Biochemist: The target is a YokE-like PH domain-containing protein from Actinomycetes, possibly just one domain of it: MGVPGIPPYEVFATDTTLLCFDGRVLEVFGFNDTHRYHVRQEPRLEFDSGRRPRMSIVTGRDYRHTFSYDPHRLDGLRALADLLARSRPEPPSL

The starting binder is a nanobody: EVQLLESGGGEVQPGGSLRLSCAASGFTVSNHASSWYRQAPGKQREWVSTIFSDGQIGYAESVKGRFTISRDNAKNTLYLQMSSLRAEDTAVYYCAAVARDEETGRRGWYWGQGTLVTVKP

Computed backbone of the complex, before any changes:
């Protein structure tokens, strides 16, 4: 666990995909795989609505991990996106 | 080793009640999101309810107002109180959690063996 004494933020994307963030590490638990991102990789969430809503974990310039989300869960997923944005390391000063 | 063991299934009349239990070992149930799922014959597995590590609770729309998830930290046990049961609630019910294996430190999904609930016509 990340921060002692504070439970992690947990939200489902679908019934079978859970996202968990402990302040330091974002984890995505699918049935068959787990993906992990440290805050220094600056993970961010992107959402693509439509007939088949999809979301992506994005790090750096070229990495994407894309999976489905249920639209009724979007508010919790956007809250996670905001939390990740606030948890990014400060860039180095000049 | 993480283990989840369901019990409390059985046959019940429509409108009846059952309480399912899921005894957990190898992790602390209050430290992790813990869930019930069900699978009726010939159907895909369906989410029923989750109690999150922070105590927030979610229910599938089909069971809201009829089912109550809870946990007992002293017994390290997850419960599902089912009331006003209907024929469409007939299924094998599974306890599931994303947990950390205390011996290996790895996190992942863990599932129980299931307990059958049959609501007779």
């Amino acid at each position: 666990m990340g921060v002692p004494g504070i439970p992690p933020y947990e939200v489902f994307a679908t019934d079978t995909t859970l996202l968990c963030f402990d302040g330091r590490v974002l984890e995505v638990f699918g049935f068959n795989d787990t993906h992990r991102y440290h805050v220094r990789q600056e993970p961010r969430l992107e959402f693509d609505s439509g007939r088949r809503p999809r979301m992506s974990i994005v790090t750096g310039r070229d990495y994407r991990h894309t999976f489905s989300y249920d639209p009724h869960r979007l508010d919790g997923l956007r809250a996670l996106a905001d939390l990740l944005a606030r948890s990014r390391p400060e860039p180095p000063s000049l | 080793e993480v283990q989840l063991l369901e019990s409390g299934g059985g046959e019940v009349q429509p409108g009846g009640s059952l309480r399912l239990s899921c005894a957990a070992s190898g992790f602390t149930v209050s430290n992790h999101a813990s869930s019930w799922y069900r699978q009726a014959p010939g159907k895909q597995r369906e989410w029923v309810s989750t109690i999150f590590s922070d105590g927030q609770i979610g229910y599938a729309e089909s069971v809201k107002g009829r089912f109550t998830i809870s946990r007992d930290n002293a017994k390290n046990t997850l419960y599902l109180q089912m009331s006003s049961l209907r024929a469409e609630d007939t299924a094998v019910y599974y306890c599931a959690a994303v947990a950390r294996d205390e011996e290996t430190g790895r996190r992942g999904w863990y599932w129980g063996q299931g307990t059958l609930v049959t609501v007779k016509p």

Structural biologist: Every structure and outcome here is a computed prediction, and none has been tested by experiment.

Biochemist: The first trial changes binder Val98 to Met in CDR3, numbering sequentially along each chain. Would that make the binder better?

Structural biologist: Probably not; it looks worse than the start. Val98 rests against the target's Leu18 and Phe29, and with methionine the binder cannot be placed with confidence. Both residues are hydrophobic, so the longer, more flexible side chain may simply fit poorly.

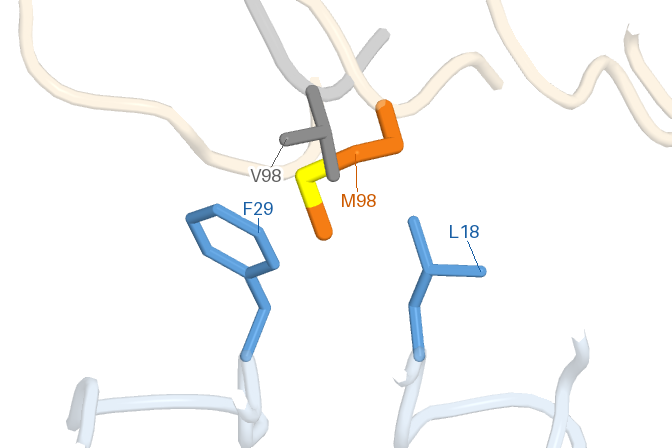
Binder Val98 to Met beside target Leu18 and Phe29, with the old side chain gray, the new one orange and target residues blue. Each close-up shows one of several predicted models, with close polar atoms joined by dashes; some don't hold up in repeat predictions, and the text doesn't count them.

Biochemist: Does Asp54 to Ser, in CDR2, leave the binder's affinity intact?

Structural biologist: Predicted affinity actually increases, making this the running best. Asp54 lies against target Pro7, whereas serine just grazes target Glu10. Elsewhere, binder Trp109 gains a hydrogen bond to the backbone of target Phe29. Removing a negative charge near Glu10 may relieve some repulsion.

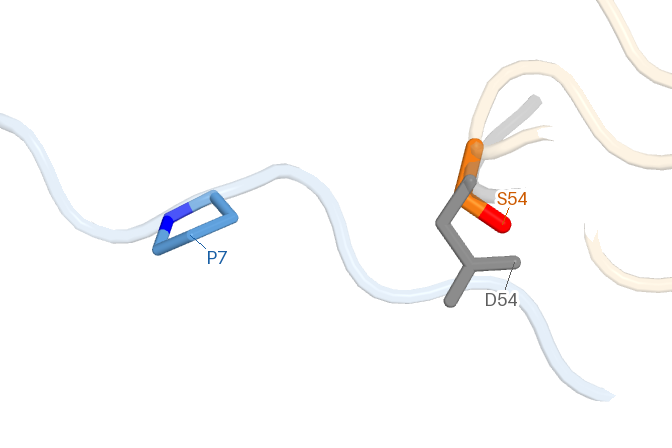
Binder Asp54 to Ser, with target Pro7.

Biochemist: Would Asn31 to Phe in CDR1, together with Gly108 to Pro in CDR3, hurt how the binder sticks?

Structural biologist: Yes, it's predicted to hurt badly. Asn31 has no steady target contact, while Gly108 brushes the target's Phe29 and Thr34. The variant has no reliable pose. Proline could distort the loop by restricting its backbone, but either edit might be responsible.

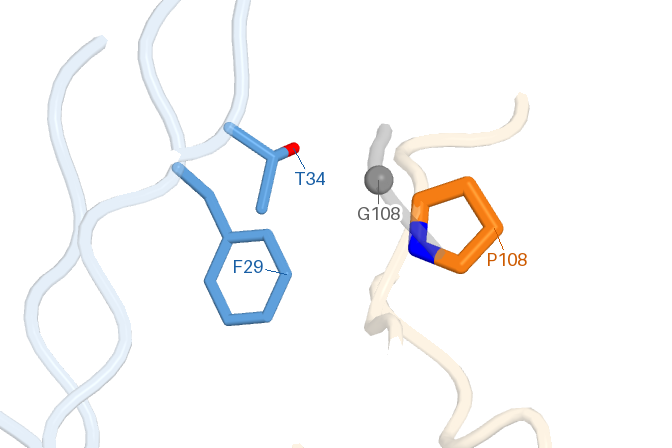
Binder Gly108 to Pro, overlaid on the earlier design's pose near target Phe29 and Thr34.

Biochemist: Would Phe52 to Asp, in CDR2, make the binder better?

Structural biologist: Probably not; it looks far worse. The Phe52 ring lies against the target's Glu10 and Phe12, and no convincing complex emerges with aspartate. The edit removes a broad nonpolar surface and would put an acid beside Glu10, both plausible costs.

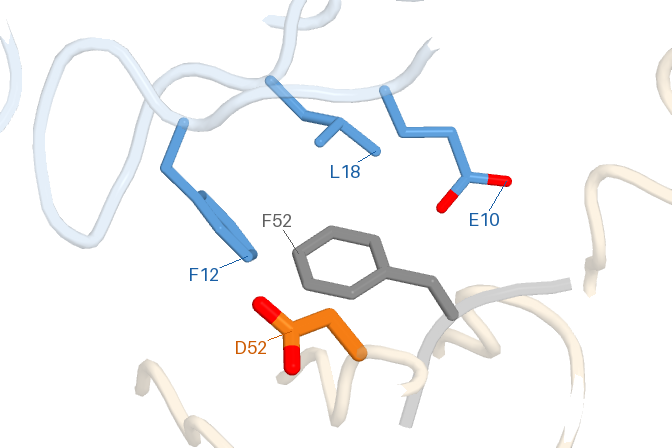
Binder Phe52 to Asp, with target Glu10, Phe12 and Leu18.

Biochemist: Do Arg107 to Asn and Gly108 to Ala, both in CDR3, leave the binder's affinity intact?

Structural biologist: No, predicted affinity drops. Arg107 forms a salt bridge with target Glu27, leans on target Phe29 and makes a backbone hydrogen bond to target Thr34, though it sits near the target's positive Arg36. The variant's placement is uncertain. Neutral asparagine cannot keep the salt bridge, and alanine may constrain the loop, but this trial doesn't separate those effects.

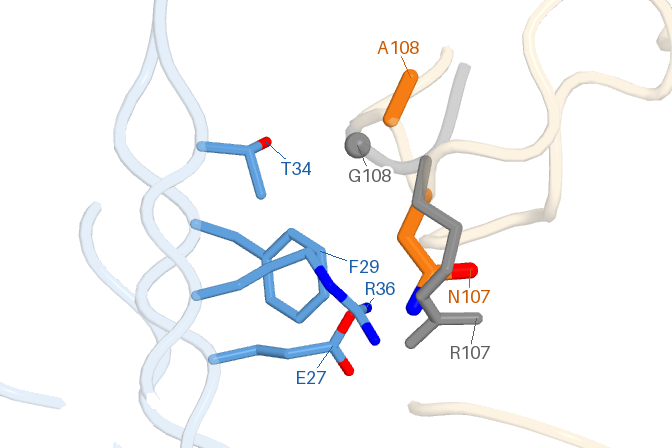
Binder Arg107 to Asn and Gly108 to Ala, overlaid on the earlier pose with target Glu27, Phe29, Thr34 and Arg36.

Biochemist: Would Phe52 to Gln hurt the binder's hold on the target?

Structural biologist: Yes, it's predicted to hurt a great deal. Without the ring against the target's Glu10 and Phe12, there is again no dependable pose. Glutamine is neutral, so charge alone seems unlikely to explain the aspartate result. The common factor is the loss of aromatic packing.

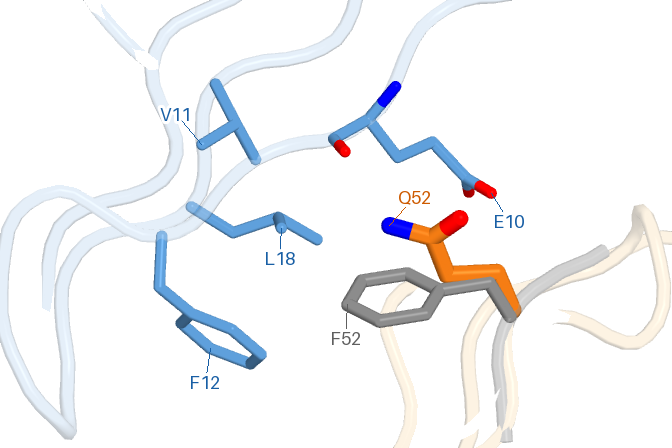
Binder Phe52 to Gln, overlaid on the earlier pose near target Glu10, Phe12 and Leu18.

Biochemist: Would Ser35 to Leu in CDR1, with Trp109 to Phe in CDR3, make the binder better?

Structural biologist: Probably not; it looks about the same, and neither edit is kept. Trp109 touches the target's Phe12, Leu18 and Phe29 and hydrogen-bonds to the Phe29 backbone, while phenylalanine keeps only the Phe29 packing. However, Leu35 presses on target Phe12, which serine hardly reaches. Binder Trp47 also meets that ring, and binder Arg107 gains a backbone hydrogen bond to target Arg36. Gains and losses may cancel.

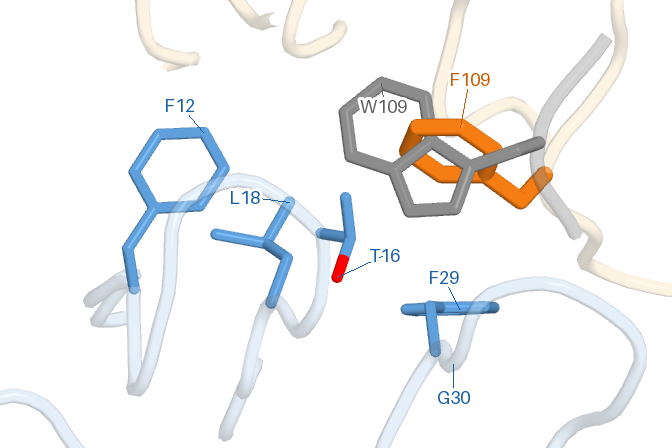
Binder Trp109 to Phe, with target Phe12, Leu18 and Phe29.

Biochemist: Does Val98 to Tyr leave the binder's affinity intact?

Structural biologist: No, predicted affinity drops sharply. In the running best, valine sits against target Phe29, and with tyrosine no clear binding arrangement appears. Taken with methionine, this suggests there is little room here for a larger side chain.

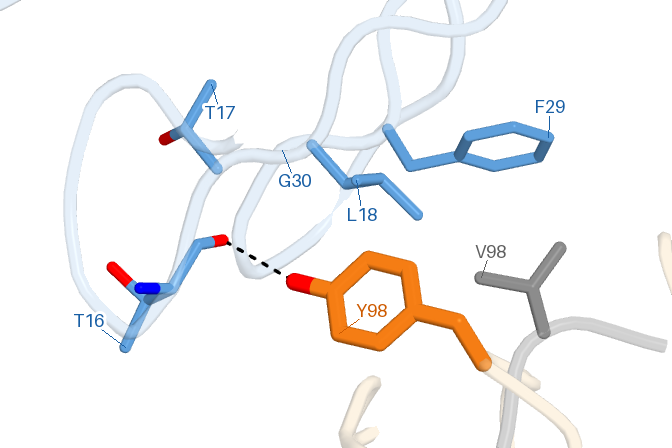
Binder Val98 to Tyr, near target Thr16, Leu18 and Phe29.

Biochemist: Would Phe52 to Lys plus Ser53 to His, in CDR2, hurt how the binder sticks?

Structural biologist: Yes, it's predicted to hurt severely. Phe52 covers the target's Glu10 and Phe12, and Ser53 hydrogen-bonds to that glutamate through both backbone and side chain. The variant cannot be positioned reliably. Lysine might seem a natural partner for Glu10, but any attraction apparently fails to make up for replacing the ring and the small hydroxyl side chain together.

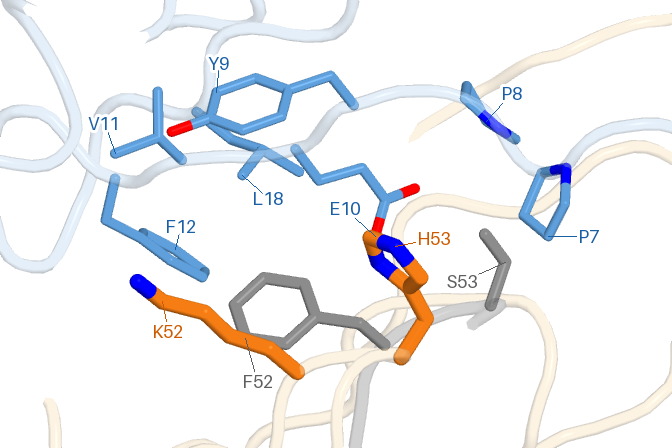
Binder Phe52 to Lys and Ser53 to His, near target Pro7, Glu10, Phe12 and Leu18.

Biochemist: Would Trp109 to Gln make the binder better?

Structural biologist: Probably not; it looks much worse. Tryptophan spans the target's Phe12, Leu18 and Phe29 and bonds to the Phe29 backbone, whereas glutamine leaves the pose in doubt. Glutamine can also donate a hydrogen bond, so the large hydrophobic ring is probably what is missed.

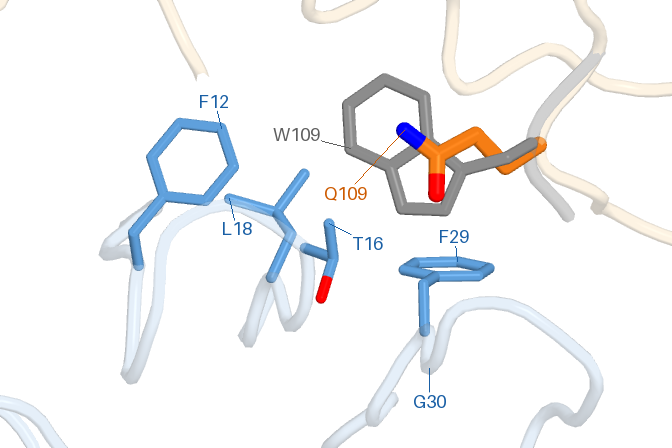
Binder Trp109 to Gln, overlaid on the earlier pose with target Phe12, Leu18 and Phe29.

Biochemist: Does His32 to Tyr, in CDR1, leave the binder's affinity intact?

Structural biologist: Affinity is actually predicted to rise, and the edit joins the running best. Histidine skims target Glu10, while tyrosine has no consistent partner. Binder Trp109 picks up target Thr16, and binder Arg107 loses both its packing against target Glu27 and its closeness to the like-charged target Arg36. The benefit may be indirect, since the tyrosine's own contacts don't explain it.

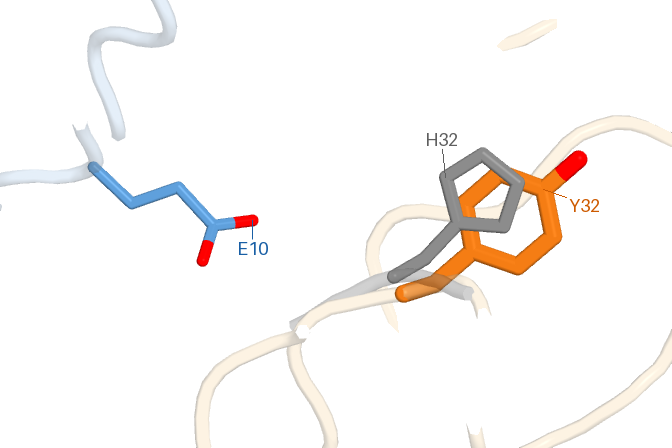
Binder His32 to Tyr, with target Glu10.

Biochemist: Would Ser30 to Gly, also in CDR1, hurt the binder's grip?

Structural biologist: No, it's predicted to help, actually, and this becomes the running best. Neither residue makes steady contact with the target. Nearby, though, binder Tyr32 now lies against the target's Cys20 and Glu27 and hydrogen-bonds to the latter. Binder Trp47 loses a backbone hydrogen bond to target Asp15, and binder Arg100 is no longer close to target Arg36. Glycine's backbone freedom may let the loop settle more favorably.

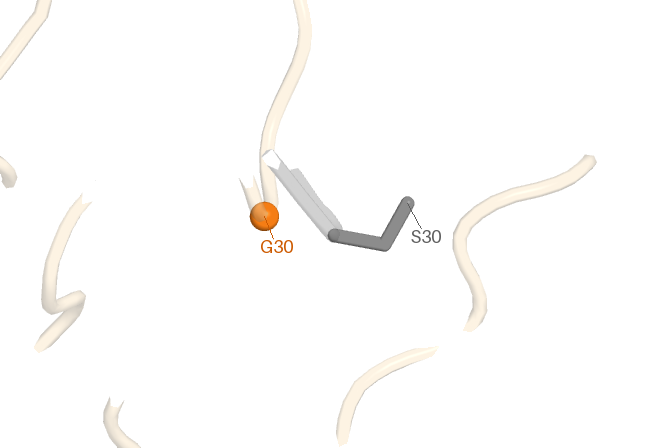
Binder Ser30 to Gly, with no target residue close enough to draw.

Biochemist: Would Arg107 to Phe make the binder better?

Structural biologist: Probably not; it looks far worse. Phenylalanine lies against the target's Glu27 and Phe29 and keeps the backbone hydrogen bond to target Thr34, but the salt bridge to Glu27 is gone. Binder Tyr32 also loses its hold on that glutamate. As with the asparagine variant, the likely lesson is that positive charge matters here, even with target Arg36 nearby.

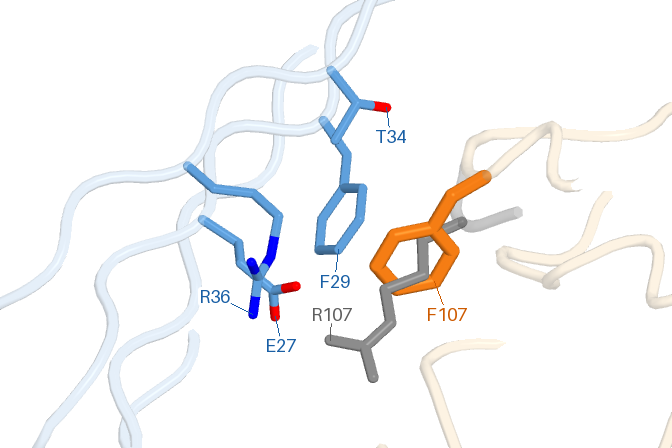
Binder Arg107 to Phe, with target Glu27, Phe29, Thr34 and Arg36.

Biochemist: Does Asn31 to Ser leave the binder's affinity intact?

Structural biologist: Yes, predicted affinity is about the same, and the running best keeps asparagine. Asn31 only brushes target Pro8, and serine has no lasting contact. Exchanging small polar residues at the edge of the interface seems to matter little.

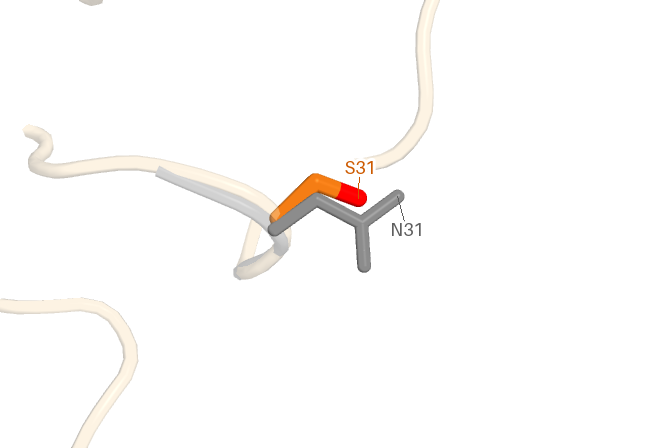
Binder Asn31 to Ser, with no target residue near enough to show.

Biochemist: Would Ser34 to Thr in CDR1, with Gly58 to Glu in CDR2, hurt how the binder sticks?

Structural biologist: No, the pair is expected to help, and both edits enter the running best. Binder position 34 has no steady target contact before or after. Gly58 has none either, but glutamate reaches Arg73 on a target helix and forms a salt bridge. Meanwhile, binder Tyr32 loses its contacts with target Cys20 and Glu27. The new charge pair is a plausible contributor, though neither edit is tried alone.

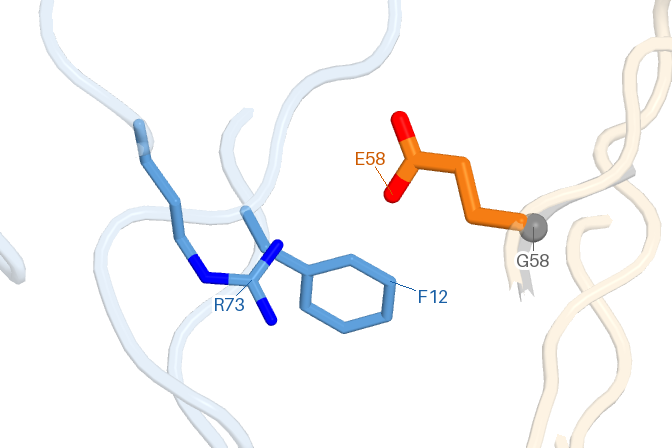
Binder Gly58 to Glu, with target Phe12 and Arg73.

Biochemist: Would Trp109 to Phe, on its own, make the binder better?

Structural biologist: Probably not; it looks worse. Trp109 now contacts the target's Phe12, Thr16 and Phe29 and hydrogen-bonds to the target backbone at Phe29 and Gly30. Phenylalanine, smaller and lacking the ring NH, loses Phe12 and those bonds. This hints that binder Leu35 compensates in the earlier pairing, although other positions also differ between the trials.

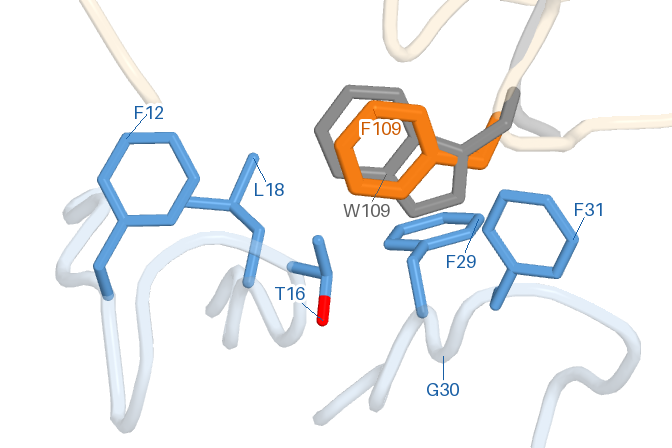
Binder Trp109 to Phe, near target Phe12, Thr16, Phe29 and Gly30.

Biochemist: Does Val98 to Ile leave the binder's affinity intact?

Structural biologist: No, modelled affinity drops. Both side chains sit against the target's Leu18 and Phe29, so the contacts don't explain the difference. Crowding is a reasonable guess, since isoleucine, methionine and tyrosine are all larger than valine and all fare worse.

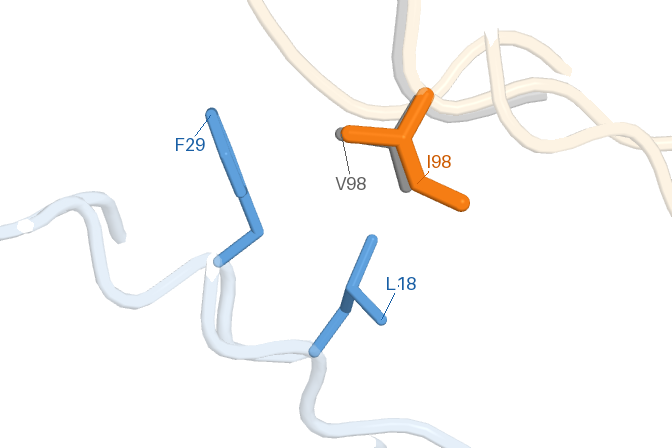
Binder Val98 to Ile, with target Leu18 and Phe29.

Biochemist: Would Trp109 to Gln hurt how the current running best sticks?

Structural biologist: Yes, it's again predicted to hurt greatly. Tryptophan lies across the target's Phe12, Thr16 and Phe29 and bonds to the target backbone, while glutamine yields no trustworthy pose. Phenylalanine's milder loss suggests that an aromatic ring preserves part of what tryptophan supplies.

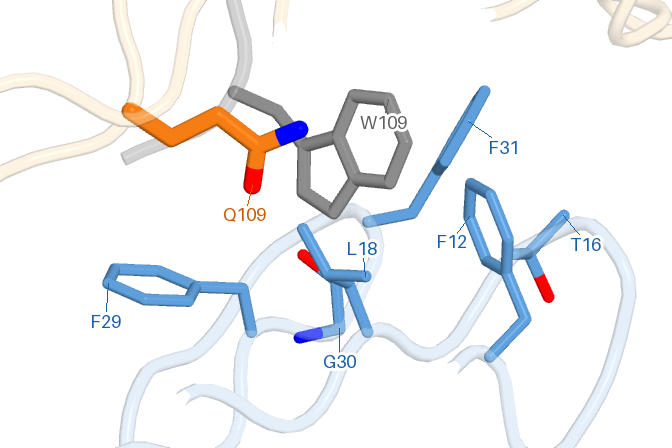
Binder Trp109 to Gln, near target Phe12, Thr16, Phe29 and Gly30.

Biochemist: Which design comes out best overall?

Structural biologist: The one carrying Ser30 to Gly, His32 to Tyr, Ser34 to Thr, Asp54 to Ser and Gly58 to Glu. It ranks far above the start, and its interface is predicted with confidence. Its sequence is: EVQLLESGGGEVQPGGSLRLSCAASGFTVGNYATSWYRQAPGKQREWVSTIFSSGQIEYAESVKGRFTISRDNAKNTLYLQMSSLRAEDTAVYYCAAVARDEETGRRGWYWGQGTLVTVKP

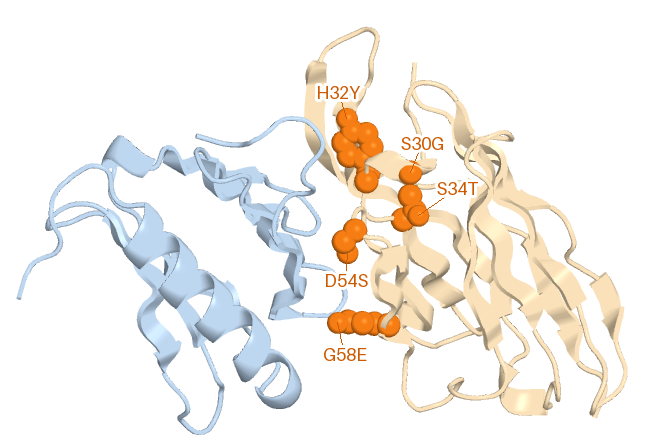
The whole final complex, with the target pale blue, the binder pale orange and side chains that differ from the start as orange spheres.

Biochemist: So what does this target want from a binder?

Structural biologist: The predictions favor aromatic cover for the hydrophobic patch formed by Phe12, Leu18 and Phe29 on the target's strands. Binder Phe52 lies on target Glu10 and Phe12, while binder Trp109 combines broad packing with hydrogen bonds to the target backbone. Binder position 98 does best with compact valine against target Leu18 and Phe29.

Around that patch, they favor matched polar partners: binder Arg107 for target Glu27, binder Ser53 for target Glu10, and possibly binder Glu58 for target Arg73, an edit assessed only alongside binder Thr34. The binder's Tyr37 and Trp47 also meet target Asp15, and its Thr50 meets target Phe12, though no trial varies them. Serine is preferred to aspartate at binder position 54, and the binder's Gly30 and Tyr32 help without steady target contacts in the final model, perhaps by shaping CDR1.

On the binder, the predictions argue against larger side chains at 98, polar or charged replacements for the ring at 52, a smaller ring or glutamine at 109, and giving up the positive charge at 107. Replacing Gly108 also looks risky, although that evidence comes only from paired edits.